# A minibinder against a glyoxalase-like domain protein

The target was a glyoxalase-like domain-containing protein from Pseudonocardia sulfidoxydans. Its site combined a proline-rich loop, a short helix bearing hydrophobic side chains, and neighbouring strands and loops that included exposed arginines. The binder was a 70-residue minibinder with three helices, the first and third of which faced the target. All structures and binding effects described here were computed, not measured, and remain predictions however plausible they look.

Target sequence: MGFGVQITVDAHDPGKLAEFWALALGYVVQPPPPGFDDWPTFLVSIGIPQDQHDRASALVDPDGAGPRLFFQKVPEDKTAKNRVHLDVNVGAGSDDRQAAARAHQATLEAAGATLLRVVDEPGGWCLVMQDPEGNEFCLQ

Starting binder sequence: QLSEEEVDLLMTIISTAWYQIQQNPSPEQLKEWLERMRRAYGFDKYLSSEQLKRFKEVFDRFIDTVEESQ

Co-folded model of the target and the binder:
Amino acid sequence: MGFGVQITVDAHDPGKLAEFWALALGYVVQPPPPGFDDWPTFLVSIGIPQDQHDRASALVDPDGAGPRLFFQKVPEDKTAKNRVHLDVNVGAGSDDRQAAARAHQATLEAAGATLLRVVDEPGGWCLVMQDPEGNEFCLQ
Amino acid sequence: QLSEEEVDLLMTIISTAWYQIQQNPSPEQLKEWLERMRRAYGFDKYLSSEQLKRFKEVFDRFIDTVEESQ
Repeated sequence: MGFGVQITVDAHDPGKLAEFWALALGYVVQPPPPGFDDWPTFLVSIGIPQDQHDRASALVDPDGAGPRLFFQKVPEDKTAKNRVHLDVNVGAGSDDRQAAARAHQATLEAAGATLLRVVDEPGGWCLVMQDPEGNEFCLQ
Repeated sequence: QLSEEEVDLLMTIISTAWYQIQQNPSPEQLKEWLERMRRAYGFDKYLSSEQLKRFKEVFDRFIDTVEESQ
């Protein structure tokens, strides 16, 4: 068994981008510690003012199997294509992998994703997409 | 009083610590892990003595809450 990984994503709007990726992966926003109803209540209790709460967000797999995603606010714009991107295995276990990927494409486009192209080669088929902040990823 | 960089560090440490606590499988491992977090030196580099005291008090309360829920 290999080491676990966490994925960190730089974002202009960590909260909104996390909401997109929660939908894309079937993940949920990491819940706050016990004793607190929400993250704002906890963060205020330790002295982080409300106008700073948008600087990070995090997602976890509700089934506990996949890696945690952490989103952190950065001022820099993306200027080139990503050198690392995620491949979302939507079609795993489906009788029709391409149909499953196309249905998820439609869901994600409604949430702000953009289709760049379809790759259909002997090595495989995938939909190359961009998330709402322009990060490339694939549905397969 | 806290800079954006200090907030970023605190939010990263706290959310990651909470996530790692959830990954510990036994009460004994959880207790040891929480004790190590109470002694973490990284906080000293970024906080004044007064801020550090307040942060440790809140973090201790958080740890106590987690332990009571076990």

Edits always refer to the binder. Each design was made from the best one so far, called the working design, and compared with it.

## Helix 1 and the target's arginines

The first design combined M11A, T16V, Y19H and V66I. The binder's Met11 had rested against the target's His53 and Ala56, Thr16 had hydrogen-bonded to target Arg68, and Tyr19 had lain against target Val60 and Arg68. Val66 had no consistent partner. The variant's predicted affinity was lower than that of the starting design, and it was dropped. No reliable complex emerged. Trimming one packing side chain while changing two partners of Arg68 may have removed too much support, though the edits could not be judged separately.

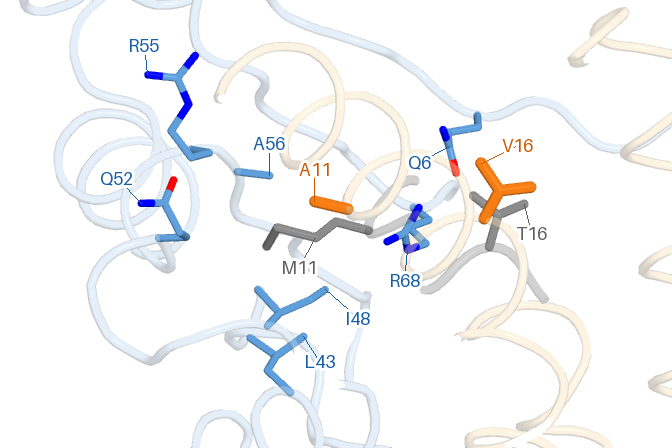
M11A and T16V near target Leu43, Ala56 and Arg68, with old side chains in gray, new ones in orange and target residues in blue. Here and below, any dashes link polar atoms that lie close in one sampled model; a bond that most other predictions lack is treated as absent in the text.

T16S alone removed a methyl group from the binder residue that hydrogen-bonded to target Arg68. Given this edit, the model expected essentially unaltered binding, so the working design stayed. Ser16 only grazed target Gln6 and Arg68, while binder Val7 picked up contact with target Arg55. The threonine's hydrogen bond apparently contributed little, or the new packing made up for it.

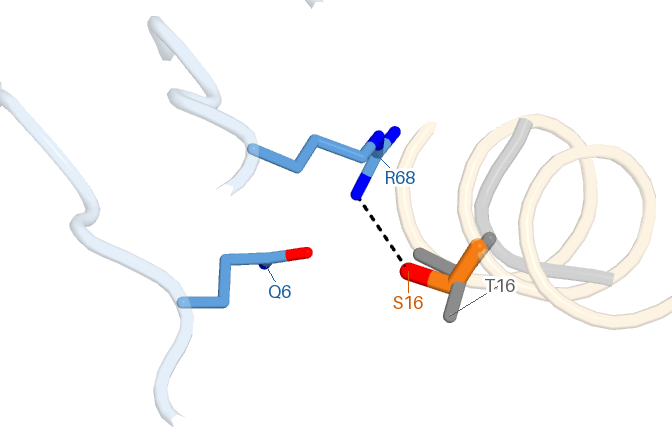
T16S beside target Gln6 and Arg68.

Another design carried E4K, L10I, F62K and S69K. Binder Glu4 had formed a salt bridge with target Arg55, and Phe62 had leaned on target Phe42. Leu10 and Ser69 had only brushed target Ile48 and Pro34, respectively. With these edits applied, predicted binding was reduced, and they were discarded. The binder could not be placed with confidence. Lysine was plausibly a poor fit both beside a positively charged arginine and in place of a ring that covered hydrophobic surface.

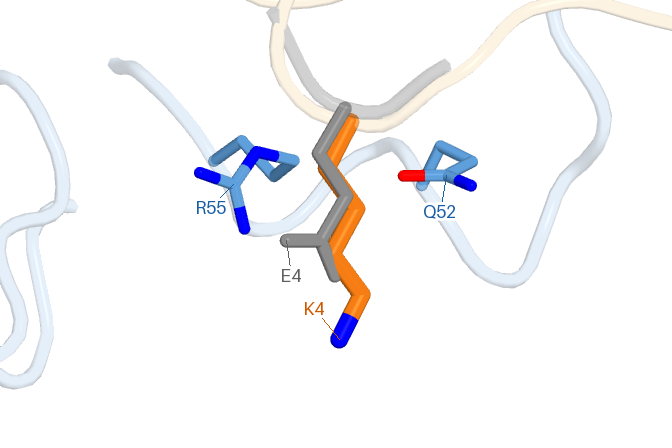
E4K beside target Gln52 and Arg55.

## The face around target Phe42 and Ile46

L2Q, E4K, I14V and V58G came together. Binder Leu2 had skimmed target Gly47, Glu4 had paired with target Arg55, Ile14 had touched target Phe42 and Ile46, and Val58 had also met Ile46. Against the target, this set made for a worse predicted binder and was not kept. Its binding position was uncertain. Besides the charge reversal, shortening two hydrophobic side chains could have left a gap over Ile46, and glycine tends to destabilise a helix.

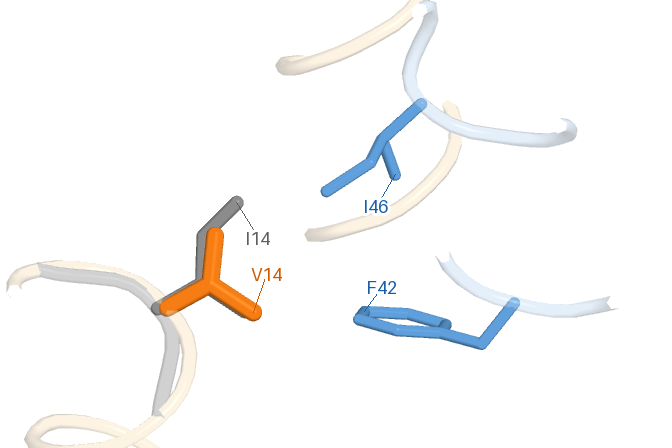
I14V beside target Phe42 and Ile46.

V58A on its own shortened the helix 3 side chain that touched target Ile46. The variant showed no real change in computed affinity and was set aside. Ala58 of the binder had no lasting target contact, and binder Ile14 also lost touch with Ile46. This packing therefore seemed dispensable in an otherwise unchanged design.

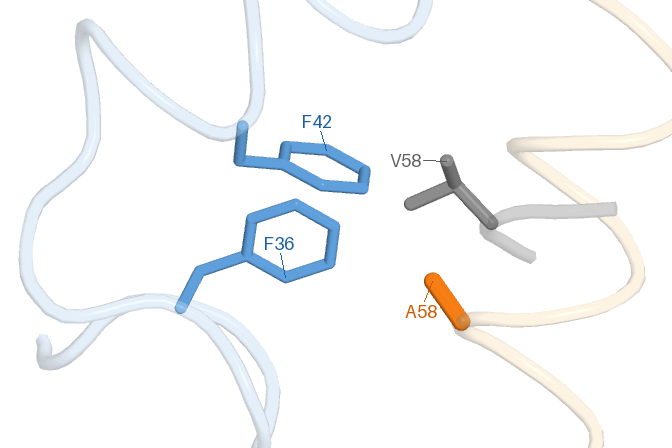
V58A with target Phe36 and Phe42, the old binder overlaid on the new pose.

The next design held T12K, I14F, W18Q and F62L. Binder Thr12 had touched target Phe70, Ile14 had met target Phe42 and Ile46, and Phe62 had met Phe42. Trp18 had lain against the target's Gln30, Pro32, Pro33, Pro34 and Trp39, with a hydrogen bond to the backbone of Pro31. In this variant, the modelled interaction was roughly preserved, and the working design was retained.

Lys12 and Phe14 kept their predecessors' partners. Gln18 touched target Pro32 and Pro33 and hydrogen-bonded to the Pro32 backbone, while Leu62 moved onto Pro33. Binder Val58 and Arg61 gained contact with target Phe42 and Phe36, respectively. Aromatic rings pack well on prolines, so losing the tryptophan probably had a cost that the rearranged packing offset.

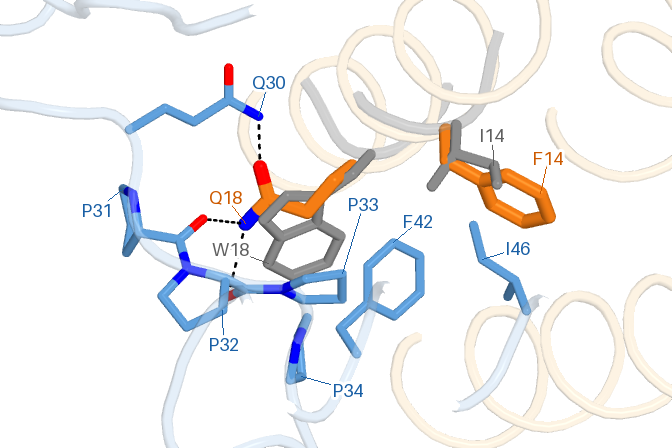
W18Q and I14F with the target's Gln30 to Pro34 loop, Phe42 and Ile46.

D8W, I14M, T16W and T65S were then combined. Binder Asp8 had made a salt bridge to target Arg55, Ile14 had sat on target Phe42 and Ile46, and Thr16 had hydrogen-bonded to target Arg68. Thr65 had no regular contact. Affinity seemed lower in the prediction than for the working design, so the set was abandoned. The model gave no trustworthy arrangement. Replacing small polar partners of both arginines with bulky tryptophans was one possible cause.

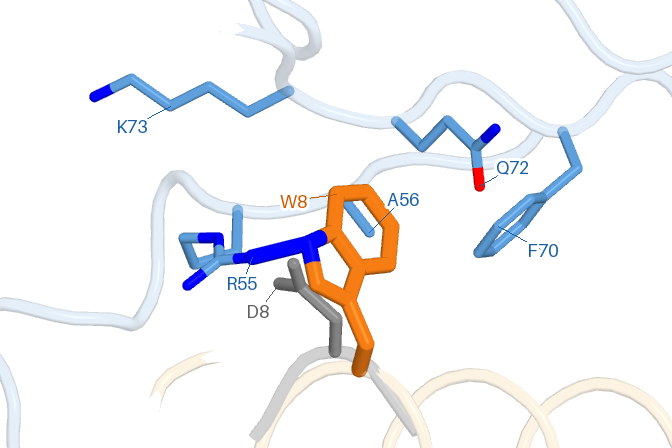
D8W among target Arg55, Ala56, Phe70, Gln72 and Lys73.

T65V alone exchanged a hydroxyl for a methyl group at a helix 3 position that had no stable target contact. Given T65V, the model expected improved binding, and this became the working design. Val65 settled against target Phe36 and Phe42, and binder Leu2 gained packing on target Ile48. Valine has nearly the shape of threonine, so the likely benefit was a fully nonpolar surface facing the aromatic rings.

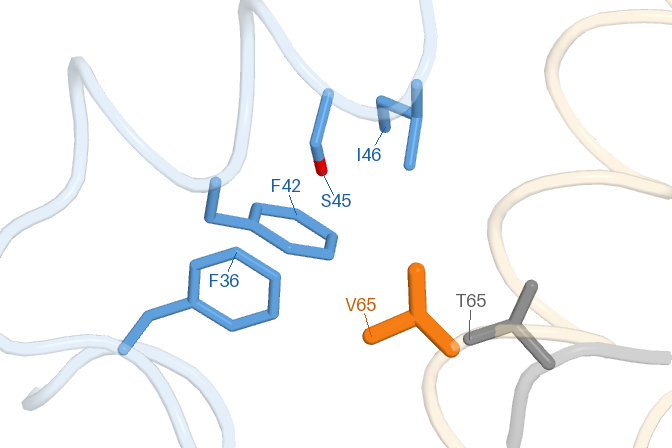
T65V with target Phe36, Phe42, Ser45 and Ile46, the old binder overlaid on the new pose.

## The binder's N-terminal end and the surface near target Arg55

E4A was paired with R61H. In the working design, binder Glu4 had packed against target Arg55 and formed a salt bridge with it, while Arg61 had rested on target Ile46. With both edits applied, predicted binding was sharply reduced, and neither was kept. No dependable pose was found. Alanine may have offered Arg55 too little surface, or histidine may have fitted Ile46 less well than arginine's flexible stem.

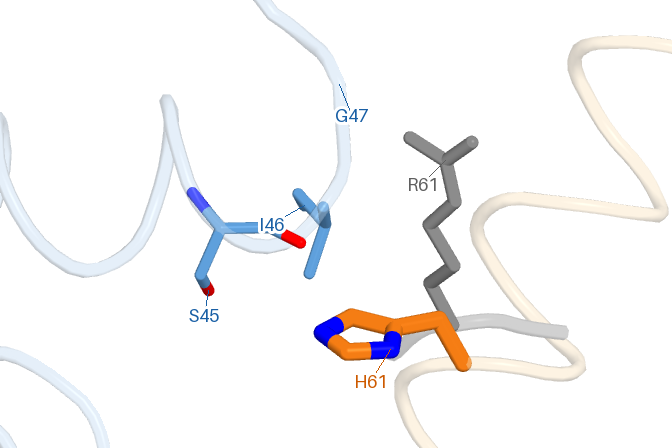
R61H near target Ser45, Ile46 and Gly47, the variant overlaid on the earlier design's pose.

L2G, E4D, D8E and M11I followed. Binder Leu2 had touched target Ile48 and made a backbone hydrogen bond with target Gln52. Glu4 and Asp8 had both paired with target Arg55, and Met11 had met target His53 and Ala56. These edits made for a far worse binder in the model and were dropped. The complex was too uncertain to read. Both acids kept their charge, so their altered reach or the loss of the leucine side chain may have mattered, but no single edit could be blamed.

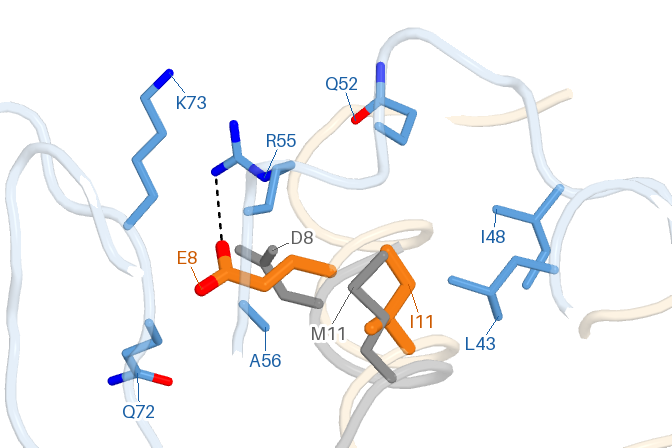
M11I and D8E with target Leu43, Ile48, Arg55, Ala56 and Lys73.

## Along the length of the interface

T16W and S69I changed binder Thr16, hydrogen-bonded to target Arg68, and Ser69, which by now rested on target Pro34. The variant showed a loss in computed affinity and was not adopted. Trp16 lay against target Gln6 and Arg68 without the hydrogen bond, and Ile69 touched target Pro33 and Pro34. The added contact brought no benefit. Since serine had been tolerated at position 16, bulk was a likelier problem there than the missing bond, although S69I could also have been responsible.

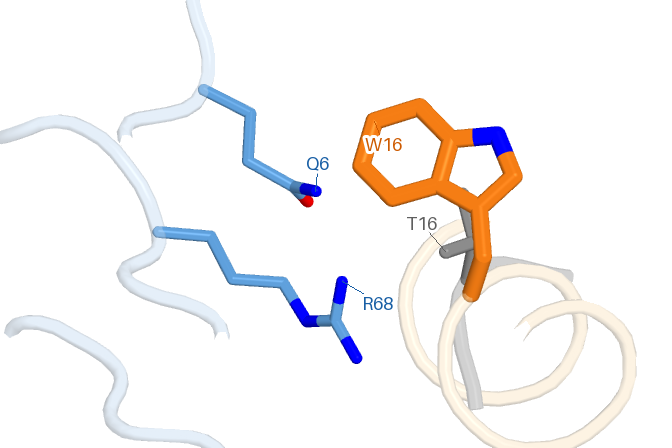
T16W beside target Gln6 and Arg68.

One design joined E4K, M11I, R61A and V65I. Binder Glu4 had paired with target Arg55, Met11 had touched target His53 and Ala56, Arg61 had met target Ile46, and Val65 had met target Phe36 and Phe42. In this variant, the predicted interaction was weakened, leaving the working design in place. Lys4 sat close to the like-charged Arg55, and Ile11 turned to target Leu43 and Ile48. Ala61 and Ile65 kept the earlier partners, but binder Leu2 lost Ile48. Repulsion was the most evident suspect, consistent with the other designs containing E4K.

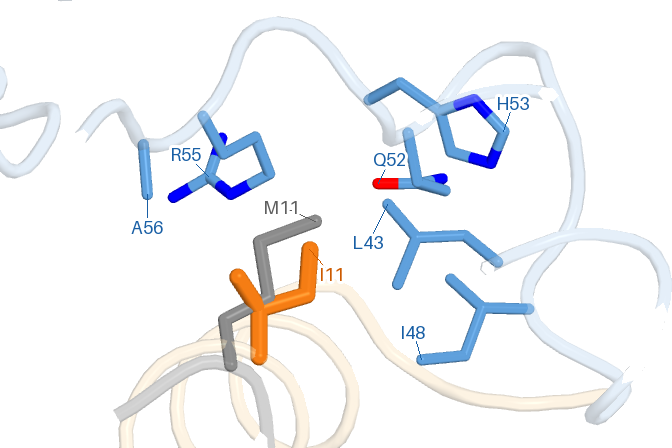
M11I among target Leu43, Ile48, His53 and Ala56.

L2Q, S15Y, Y19L and W33V came next. Binder Leu2 had engaged target Ile48 and Gln52, Ser15 had hydrogen-bonded to target Gln30 and Arg68, and Tyr19 had covered target Val60 and Arg68. Trp33, in helix 2, had no persistent target contact. Predicted affinity appeared lower than the working design's, and the edits were left behind.

Tyr15 spread over target Trp39, Ala56, Ser57, Ala58 and Phe70, with backbone hydrogen bonds to Gln30 and Arg68, and binder Met11 gained target Leu43. However, Gln2 held no contact, Leu19 kept only Arg68, and Val33 still had no target partner. Those losses, or weaker packing within the binder without its tryptophan, may have outweighed the new surface.

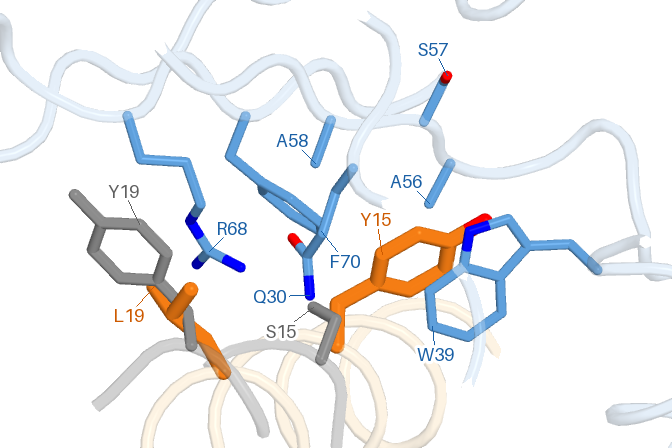
S15Y and Y19L with target Gln30, Trp39, Ala58, Arg68 and Phe70.

In another design, L2W, V7Q, T16F and F62N were made together. Binder Leu2 had contacted target Ile48 and Gln52, Val7 had touched target Gln52 and Arg55, Thr16 had bonded to target Arg68, and Phe62 had sat on target Phe42. Given these edits, the model expected greatly diminished binding, so none was carried forward. It found no convincing way to seat the binder. Crowding by the new rings and a polar asparagine facing Phe42 were both plausible causes.

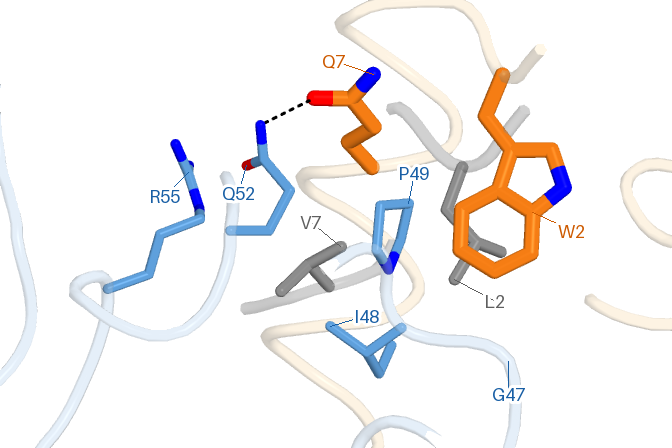
L2W and V7Q near target Ile48, Pro49, Gln52 and Arg55.

## Edges of the interface and the start of helix 1

E4Y and R36T replaced binder Glu4, a salt-bridge partner of target Arg55, and Arg36, a helix 2 residue with no consistent target contact. With this pair applied, predicted binding was much reduced, and the pair was discarded. The binding geometry was unresolved. Tyrosine may have been too large beside Arg55, or threonine, a poor helix former, may have unsettled helix 2.

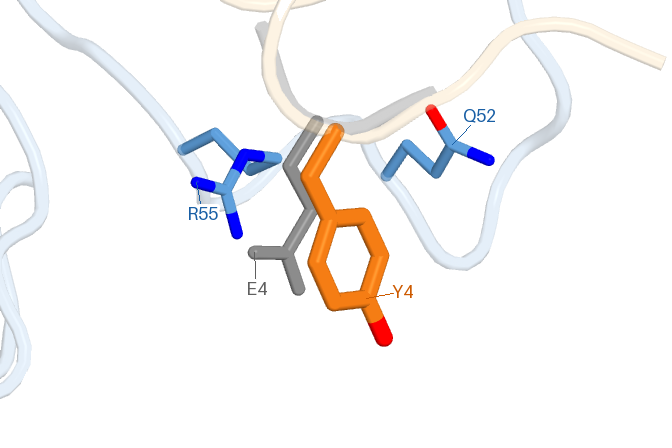
E4Y beside target Gln52 and Arg55.

Q51E alone put a negative charge on a binder helix 3 position with no regular target partner. It made for a worse predicted binder and was not kept. Glu51 had no such partner either, so the contacts did not explain the result.

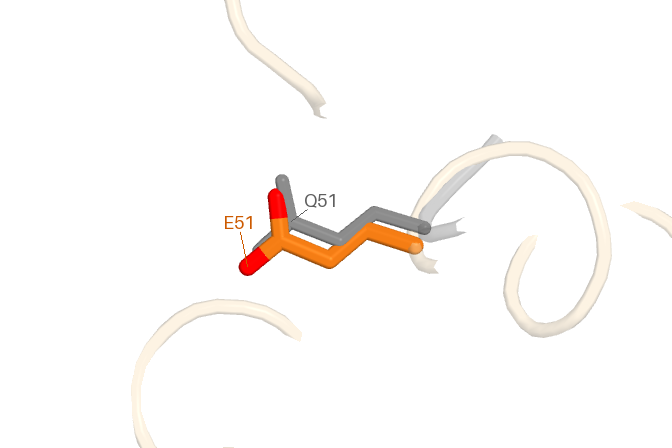
Q51E, with no target residue close enough to be drawn.

Q1S, V7S, M11I and T16D formed the next design. Binder Gln1 had no settled contact, Val7 had touched target Gln52 and Arg55, Met11 had met target His53 and Ala56, and Thr16 had hydrogen-bonded to target Arg68. The variant showed a large gain in computed affinity and became the working design, with all four edits carried forward.

Asp16 formed a salt bridge with Arg68, Ile11 packed against target Leu43 and Ile48, and binder Ser15 added a hydrogen bond to target Gln30. Ser7 kept Gln52, and Ser1 remained free. A short acid facing Arg68 was an attractive explanation, since serine there had changed little and hydrophobic replacements had appeared only in poorer designs. T16D was never isolated, however, and M11I had earlier accompanied losses.

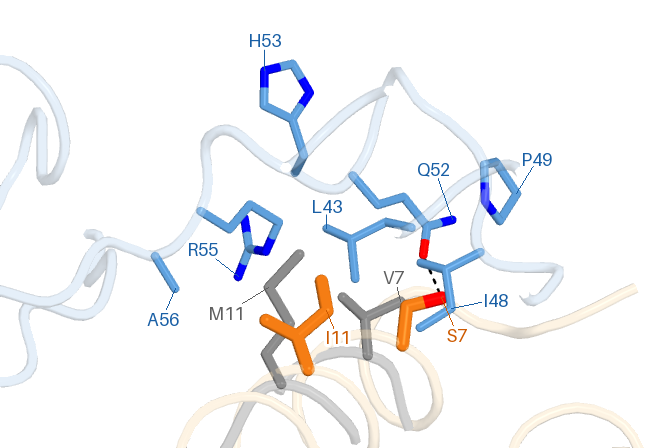
M11I and V7S with target Leu43, Ile48, Gln52, Arg55 and Ala56.

E4V and I11T altered binder Glu4, still paired with target Arg55, and the new Ile11, which touched target Leu43 and Ile48. In this variant, the predicted interaction was strengthened, and it became the working design. Val4 packed against Arg55 without a salt bridge, while Thr11 only brushed target Leu43, Ile48 and Ala56. Binder Leu2, Leu10 and Ser15 gained target Pro49, Ile48 and Trp39, respectively. Binder Ser7 lost target Gln52, and Phe62 lost a contact with target Ile46.

The smaller side chains may have let helix 1 settle differently, though neither edit could be credited alone. Binder Asp8 still paired with Arg55, and an acid at position 4 was evidently not essential in this setting.

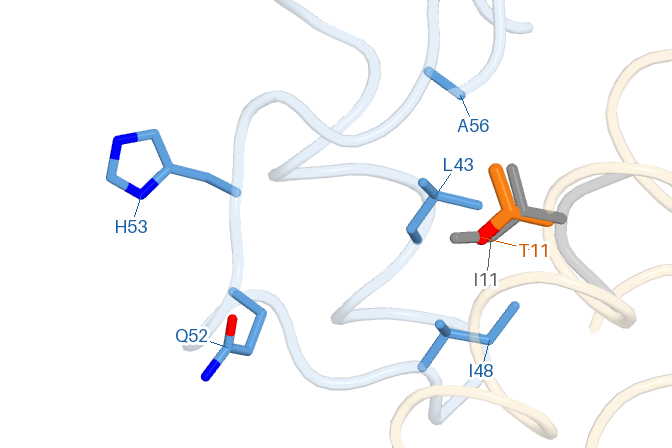
I11T among target Leu43, Ile48, Gln52, His53 and Ala56.

## What the target wants from a binder

The last working design was the best overall. It differed from the start by Q1S, E4V, V7S, M11T, T16D and T65V, had a confidently modelled interface, and was predicted to bind far better.

Final binder sequence: SLSVEESDLLTTIISDAWYQIQQNPSPEQLKEWLERMRRAYGFDKYLSSEQLKRFKEVFDRFIDVVEESQ

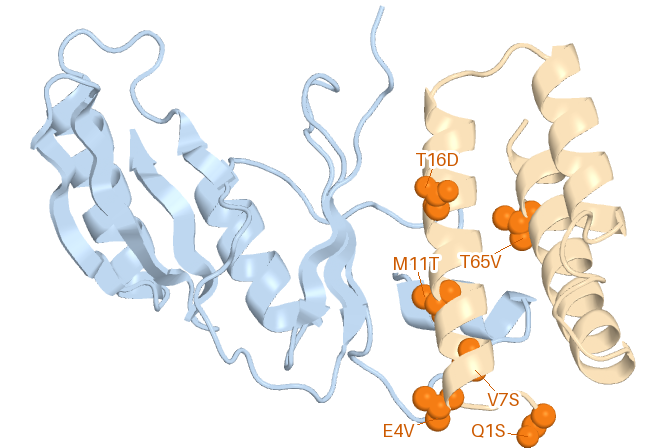
The final complex, with the target in pale blue, the binder in pale orange and side chains that differ from the start as orange spheres.

The predictions favored nonpolar cover for the target's Phe36, Phe42, Ile46 and Ile48. Valine at binder position 65 had the cleanest support, as the only improvement from a lone edit. Leu2, Leu10, Ile14, Val58, Phe62 and the stem of Arg61 completed this surface, although alanine was tolerated at 58. Binder Trp18 covered the proline-rich loop, Tyr19 covered target Val60 and Arg68, and Thr12 met target Phe70.

They also favored a short acid opposite each target arginine: binder Asp8 for Arg55 and Asp16 for Arg68, with Ser15 hydrogen-bonding to target Gln30 and Arg68. Compact side chains suited binder positions 4 and 11 in the final combination, but alanine at either had appeared only in poorer designs.

The changes to avoid, judged mostly from combined edits, were lysine or a large ring at binder position 4, bulky aromatics at 16, polar or charged residues at 62, and replacement of Leu2. Extra contact alone did not ensure better predicted binding, and Q51E showed that an edit away from the target could still carry a predicted cost.